# A nanobody against an archaeal DUF4332 protein

The target was an archaeal DUF4332 domain-containing protein, or possibly one domain of it. The site was a largely helical surface with adjoining loops, where charged side chains lay among hydrophobic ones. Every structure and binding effect described here was predicted by computation, not measured.

Target sequence: MSREPREKSPPQVKKRRTYTSLDQDVETIEGIGPAYGSKLRSSGVRVVDDLLRAGSTRRKRRILANEVDVAPSTMLKWVTRADFFRIKGIGAQYSSLLESAGVTTVTDLSSRNPKNLHASLKAINKKKNLVRRIPPYKTVKRWIESADTLSHIIEY

Starting nanobody: EVQLVESGGGLVQPGGSLRLSCAASGRTSGIDIMAWFRQAPGQEREFVAGINESGDRTLYADSVRGRFTNSRDNSKNTLYLQMNSLRAEDTAVYYCAALAFGIITRALVAGVYDYWGQGTLVTVSS

Structure prediction before any mutation:
């Protein structure tokens, strides 16, 4: 049996700061600890963007879930959390806040009323203390608008 | 909606060279990864080489590294495999595969590919 193929290293390029957190370590996703992170890296999934691409369809998620020994439903949860990282200003903490308010997908976020969502986020954070600073109304409105403009890349 | 057609296979002596082509047609603008797989009689299909859209990242099976070069001409929607220093164990049907919305570090995973060609036979024999 031949050894596993090796990827050629790309030329060095200057990193460019982005609006999204897609270059963050995959362990930034809630539910992905060091053990699952290690398995994901062994499958070629190191950063959030890798997870989005490797888990974008049901077939791809089933394959990846089997490789890392999790249920397909768990993999879908991780991928939908990763999808929020495409929205500027949303990372691990704010995606957790949104999920607690019942907003589990970017598609769902795009359909939300900004005033109602902002009020829900305030109420939930007051009870659960999930983030140090709740997003201002204007930020929530921008998130909803951003979600509406994003292409739908995840097959649920 | 993507069709892949391989060509360039044939009979070649050990130590010889062949260049395979894979012409892609249809909705090709979303294809991130293209790859070559091969299947010898009685064997499972195995990864040979993969390349990303820009062509600046490539992945090779250890058995072909240094002898095969994968390249991609996006203006022609064509993937090439230059095979040098051919050996009898390179005898196989070679398949082109394409993956929409993929990453190079997953190129070896045959199950993720969305589109496959019909294959072209390469026979290395004296």
């Amino acid at each position: 049996m031949s050894r596993e193929p090796r990827e050629k290293s790309p030329p060095q390029v200057k990193k460019r700061r982005t609006y999204t957190s897609l270059d963050q370590d995959v362990e930034t996703i809630e539910g992905i600890g060091p053990a699952y992170g290690s398995k994901l890296r062994s499958s070629g999934v190191r950063v959030v963007d890798d997870l989005l691409r490797a888990g974008s369809t049901r077939r791809k998620r089933r394959i990846l879930a089997n490789e890392v020994d999790v249920a397909p439903s768990t993999m879908l949860k991780w991928v939908t959390r990763a999808d929020f990282f495409r929205i500027k200003g949303i990372g691990a903490q704010y995606s957790s806040l949104l999920e607690s308010a019942g907003v589990t997908t970017v598609t769902d976020l795009s359909s939300r009323n900004p005033k109602n969502l902002h009020a829900s986020l305030k109420a939930i954070n007051k009870k659960k203390n999930l983030v140090r600073r709740i997003p201002p109304y204007k930020t929530v409105k921008r998130w909803i608008e951003s979600a509406d403009t994003l292409s739908h890349i995840i097959e649920y | 909606e993507v069709q892949l057609v391989e060509s360039g296979g044939g009979l070649v002596q050990p130590g010889g060279s062949l260049r395979l082509s894979c012409a892609a047609s249809g909705r090709t603008s979303g294809i991130d990864i293209m790859a070559w797989f091969r299947q010898a009689p009685g064997q499972e299909r195995e990864f040979v080489a993969g390349i990303n859209e820009s062509g600046d990242r490539t992945l090779y099976a250890d058995s072909v590294r240094g002898r095969f070069t994968n390249s991609r001409d996006n203006s022609k929607n064509t993937l090439y495999l230059q095979m040098n220093s051919l050996r009898a164990e390179d005898t196989a049907v070679y398949y082109c595969a394409a993956l929409a919305f993929g990453i190079i570090t997953r190129a070896l995973v045959a199950g993720v590919y969305d589109y496959w060609g019909q294959g072209t036979l390469v026979t290395v024999s004296s």

Numbering runs sequentially along each chain and follows no antibody scheme. In the starting model, the binder's CDR3 lay across the target from Ser43 to Glu67 and reached Ile153, while Asp32 in CDR1 paired with target Arg53. CDR2 and the nearby framework met the target's N-terminal segment. Each candidate was built on the best design so far, called the reference, and compared with it.

## CDR2 and the hydrophobic edge of CDR3

The first candidate changed binder threonine 58 to isoleucine and threonine 105 to asparagine, and it ranked better than the start. In CDR2, Thr58 had formed a backbone hydrogen bond with target Lys8, whereas Ile58 had no lasting partner. In CDR3, Asn105 still rested against target Gly44 but lacked threonine's hydrogen bond to that backbone. Binder Val112 gained packing against target Ile63, though the contacts did not clearly explain the improvement. Both changes were carried forward.

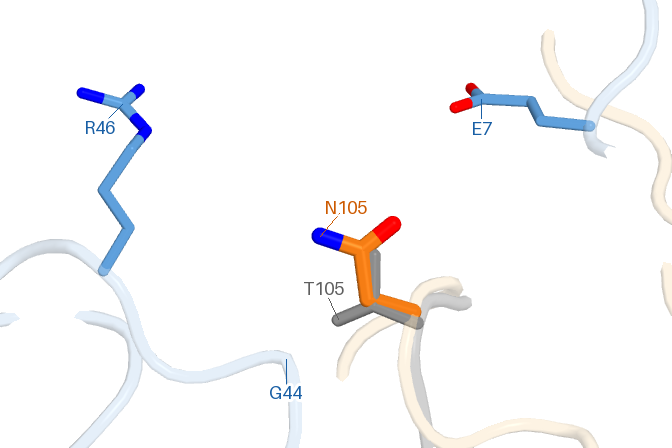
Threonine 105 to asparagine beside target Glu7, Gly44 and Arg46, with the old side chain gray, the new one orange and target residues blue. Here and below, any dashes link polar atoms that lie close in one sampled model; the text counts only contacts that most of the models share.

Next, isoleucine 58 went back to threonine, leucine 99 to alanine and aspartate 114 to tyrosine. Predicted affinity fell sharply. Binder Asp114 had formed salt bridges with target Arg59 and Lys60, while Leu99 had only grazed Lys60. The candidate had no reliable pose, so new contacts could not be read, but removing the acid from that basic pair seemed the likeliest cause.

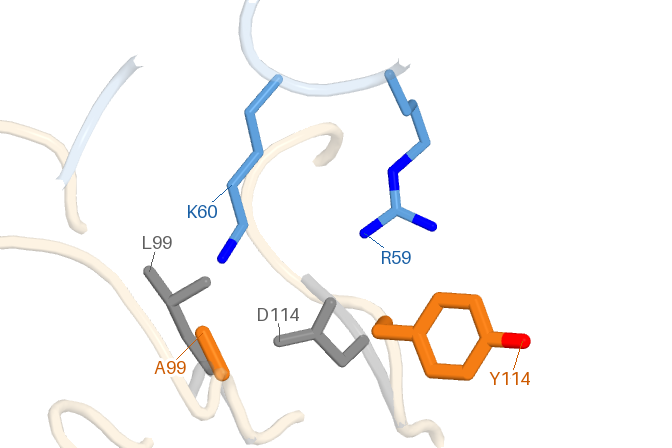
Aspartate 114 to tyrosine and leucine 99 to alanine, overlaid on the reference pose near target Arg59 and Lys60.

Changing arginine 57 to lysine and phenylalanine 101 to tyrosine left the ranking about level. Neither residue at position 57 engaged the target steadily. Tyr101 lay against target Leu52, Arg53, Ser56 and Ile153 just as phenylalanine had, suggesting room for the hydroxyl but little use for it. The contact between binder Val112 and target Ile63 disappeared, and the reference was kept.

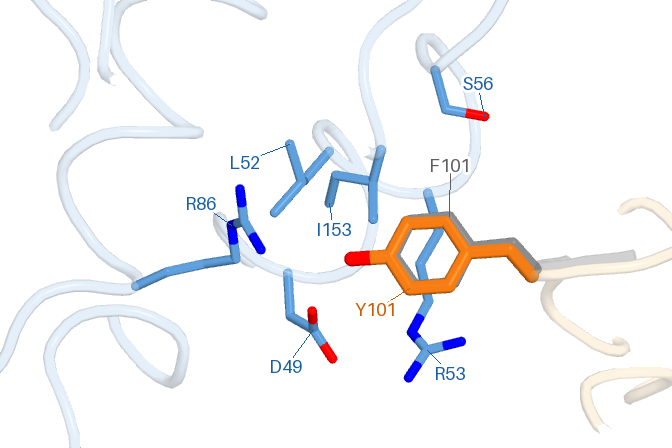
Phenylalanine 101 to tyrosine among target Leu52, Arg53, Ser56 and Ile153.

## The surface around target Glu67

With isoleucine 58 changed to threonine and arginine 106 to serine, the design was expected to be a much weaker binder. Binder Arg106 had made a salt bridge with target Glu67 and a hydrogen bond to the backbone of Ser43. No dependable pose remained. Serine has neither arginine's charge nor its reach, and since the starting complex had accommodated Thr58, suspicion fell on position 106.

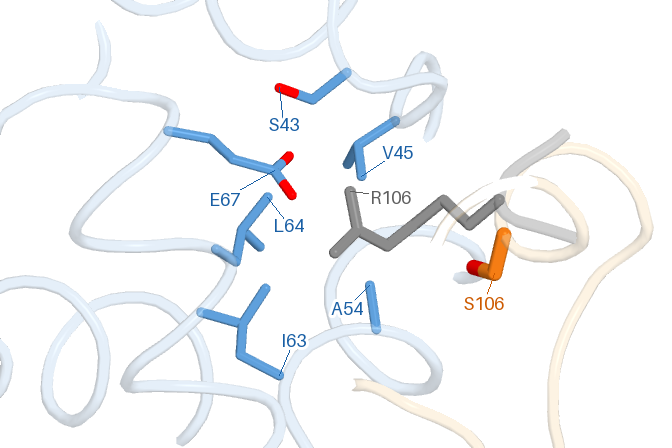
Arginine 106 to serine, overlaid on the reference pose near target Ser43 and Glu67.

Arginine 106 to alanine, paired with valine 112 to threonine, also ranked far worse. Alanine could not supply the links to target Ser43 and Glu67. Binder Val112 had bonded to target Arg59 through its backbone and leaned on Ile63, where threonine would put a hydroxyl against a hydrophobic surface. The complex could not be modelled with confidence, and either change might have contributed.

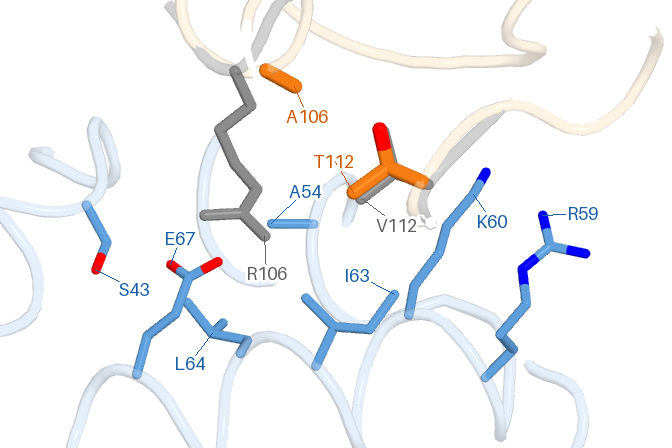
Arginine 106 to alanine and valine 112 to threonine, overlaid on the reference pose near target Ser43, Arg59, Ile63 and Glu67.

Another candidate changed alanine 100 to arginine, leucine 108 to arginine and alanine 110 to proline, and predicted affinity decreased greatly. The binder shifted on the target. Ala100 had made a backbone hydrogen bond to target Lys60, but Arg100 instead paired with Glu67, the partner of binder Arg106 in the reference. Positions 108 and 110 had no stable contacts before or after, although proline or the added charge could have altered the loop. A new salt bridge was no guarantee of a better interface.

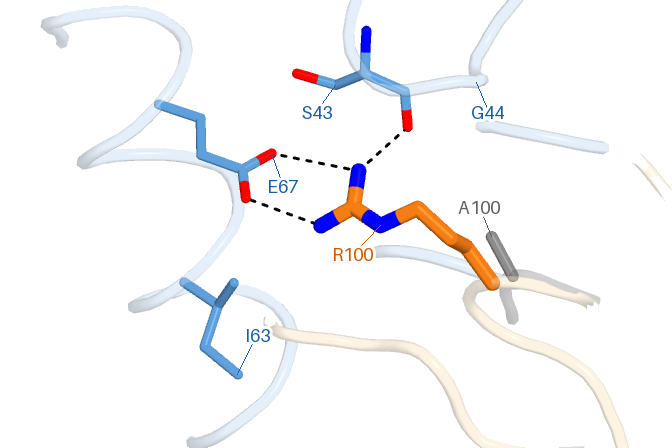
Alanine 100 to arginine near target Ser43, Gly44, Ile63 and Glu67, with the old binder overlaid on the new pose.

Arginine 106 to glycine, tyrosine 113 to glutamine and aspartate 114 to serine together ranked far below the reference. These changes removed the binder's charged partners for target Glu67 and for Arg59 and Lys60, and no trustworthy pose emerged. Binder Tyr113 had only brushed Arg59, so the lost charges offered the more direct explanation.

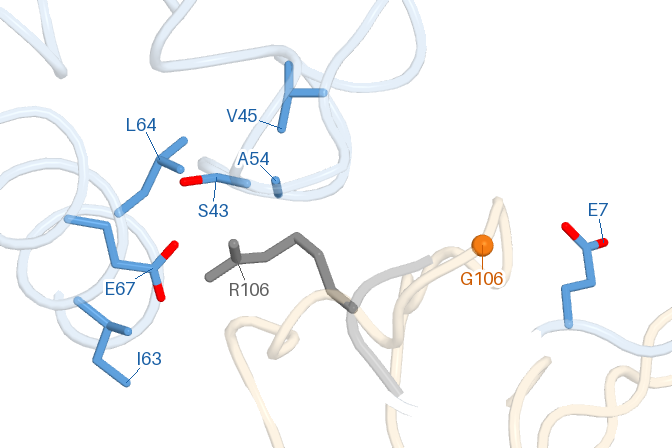
Arginine 106 to glycine, overlaid on the reference pose near target Ser43, Leu64 and Glu67.

## The helix carrying target Asp50 and Arg53

Changing isoleucine 103 to valine and glycine 111 to valine brought a large drop in predicted affinity. Binder Ile103 had nestled against target Asp50 and Arg53, and valine offered one carbon less. Binder Gly111 had made a backbone hydrogen bond to target Arg59, an arrangement that a branched side chain might disturb. Without a credible pose, the two effects could not be separated.

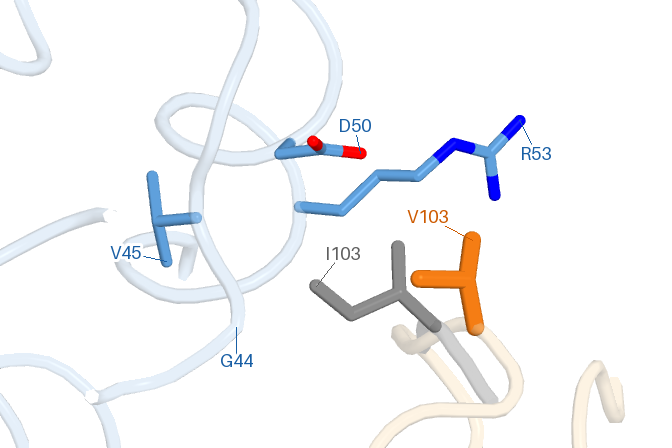
Isoleucine 103 to valine, overlaid on the reference pose near target Asp50 and Arg53.

Isoleucine 103 to valine was then combined with aspartate 32 to threonine and tyrosine 113 to phenylalanine, and the candidate ranked far worse. Its placement on the target was uncertain. Target Arg53 stood to lose both its salt bridge with binder Asp32 and some packing from Ile103. That seemed more consequential than removing the hydroxyl from Tyr113, which had scarcely met the target.

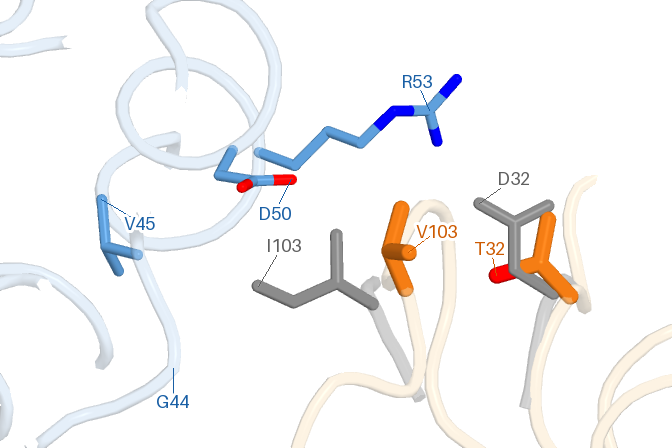
Isoleucine 103 to valine and aspartate 32 to threonine, overlaid on the reference pose near target Asp50 and Arg53.

Phenylalanine 101 to glutamine with isoleucine 103 to tryptophan was expected to give a far weaker binder. Glutamine replaced the ring that had covered target Leu52, Arg53, Ser56 and Ile153 with a flexible polar group, while tryptophan added bulk beside Asp50 and Arg53. Lost packing, crowding or both could have explained why no reliable pose was found.

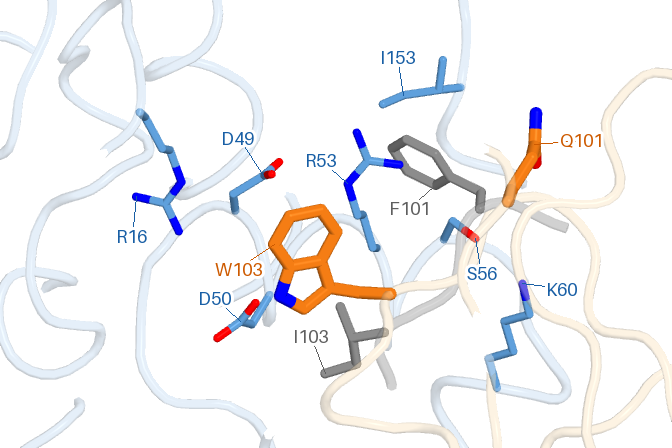
Phenylalanine 101 to glutamine and isoleucine 103 to tryptophan, with target Asp50, Arg53, Ser56 and Ile153.

When isoleucine 103 went to valine, valine 112 to threonine and aspartate 114 to threonine, predicted affinity again decreased steeply. The original side chains had provided packing against target Asp50, Arg53 and Ile63, and the charge opposite Arg59 and Lys60. The new complex was unresolved. Every candidate containing Val103 had fared badly, but none had tested it alone.

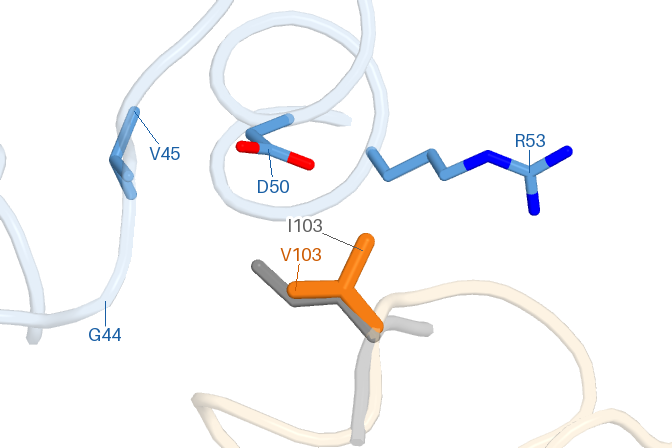
Isoleucine 103 to valine, overlaid on the reference pose beside target Gly44, Val45, Asp50 and Arg53.

## The rim and target Arg59 and Lys60

The next candidate changed asparagine 105 to leucine, leucine 108 to tryptophan and valine 112 to threonine. It ranked far worse. Binder Asn105 had touched target Gly44, Val112 had met Arg59 and Ile63, and Leu108 had lacked a steady partner. No convincing pose showed what the replacements did. Added bulk or polarity at 112 might have hurt, but the cause remained open.

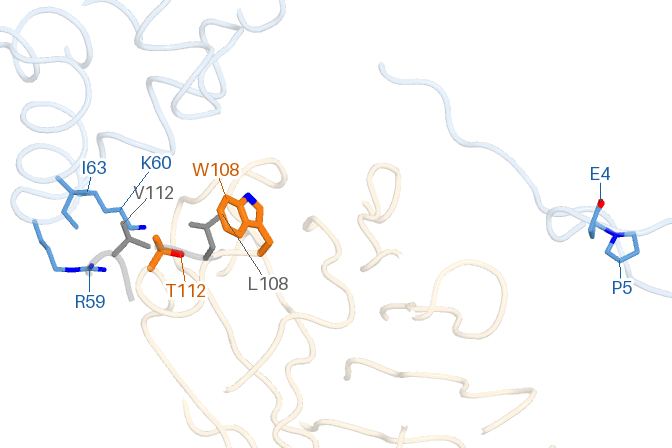
Valine 112 to threonine and leucine 108 to tryptophan, with target Pro5, Arg59, Lys60 and Ile63.

Isoleucine 58 to threonine, leucine 59 to phenylalanine and tyrosine 113 to serine lowered predicted affinity substantially. The pose became uncertain, which the contacts did not explain, since these binder residues had made little or no contact. Perhaps Tyr113 had supported the shape of CDR3 in a way serine could not.

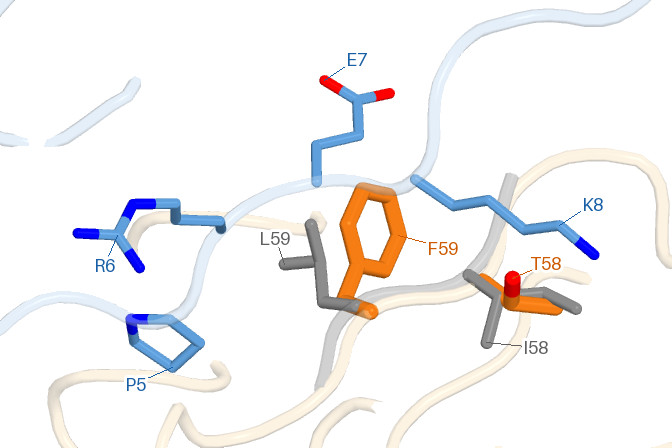
Leucine 59 to phenylalanine and isoleucine 58 to threonine, overlaid on the reference pose near target Pro5, Arg6, Glu7 and Lys8.

With leucine 99 changed to aspartate, alanine 100 to arginine and leucine 108 to alanine, the candidate was expected to be a stronger binder. Where Leu99 had merely grazed target Lys60, Asp99 formed a salt bridge. Arg100 kept the backbone hydrogen bond to Lys60, so arginine here did not inevitably cause the shift seen earlier. Binder Val112 exchanged its packing against target Ile63 for Lys60, and Phe101 lost touch with target Ser56. The new charge pair was a plausible source of the gain, though it was not tested alone. All three changes entered the reference.

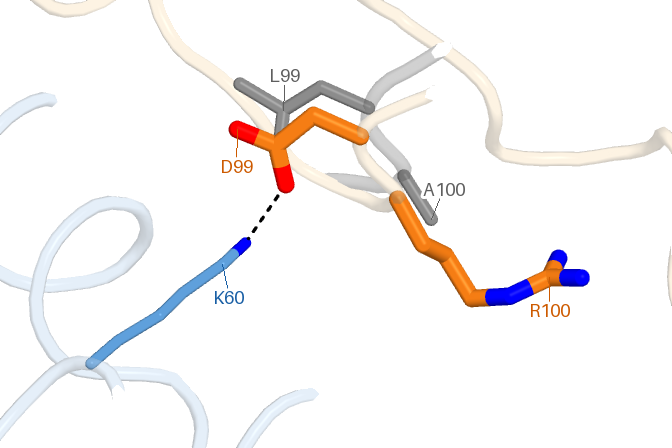
Alanine 100 to arginine and leucine 99 to aspartate beside target Lys60.

From this reference, isoleucine 103 to threonine and aspartate 114 to leucine ranked far worse. Threonine made the side chain facing target Asp50 and Arg53 smaller and more polar, and leucine could not keep the salt bridge to Arg59. Even with binder Asp99 present, no dependable pose was obtained, and the reference stood.

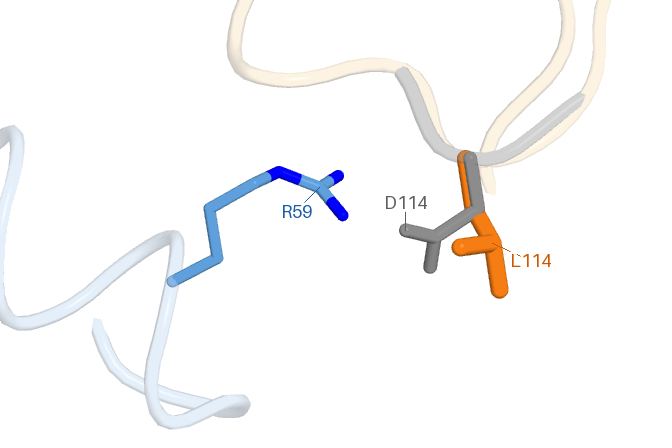
Aspartate 114 to leucine, overlaid on the reference pose near target Arg59.

## The whole interface

The best design carried Ile58, Asp99, Arg100, Asn105 and Ala108. It ranked far better than the start, and its interface was predicted with confidence.

Final nanobody: EVQLVESGGGLVQPGGSLRLSCAASGRTSGIDIMAWFRQAPGQEREFVAGINESGDRILYADSVRGRFTNSRDNSKNTLYLQMNSLRAEDTAVYYCAADRFGIINRAAVAGVYDYWGQGTLVTVSS

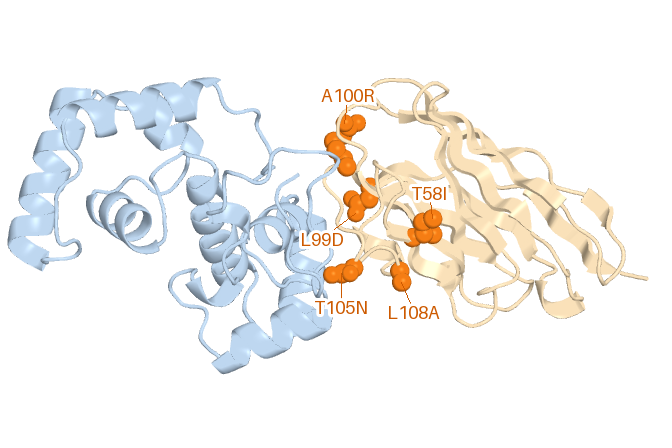
The final complex, with the target pale blue, the binder pale orange and side chains that differ from the start as orange spheres.

The predictions favored a binder that matched the site's charges, mainly through CDR3. That meant acids at binder positions 32, 99 and 114, facing target Arg53, Lys60 and Arg59 respectively, and arginine at 106 reaching target Glu67 and the Ser43 backbone. For packing, they favored an aromatic ring at 101 against target Ile153, with phenylalanine and tyrosine apparently both acceptable, and isoleucine at 103 against Asp50 and Arg53. Binder Asn105 rested on target Gly44, while the backbone at binder position 100 held target Lys60 and that of Gly111 and Val112 held Arg59.

The changes to avoid, according to the predictions, were removing the charge at 106 or 114, resizing Ile103, and probably disturbing Asp32, the ring at 101 or the stretch from 110 to 113. Because changes always came in groups, these remained inferences, best supported where different replacements at one position repeatedly ranked far worse.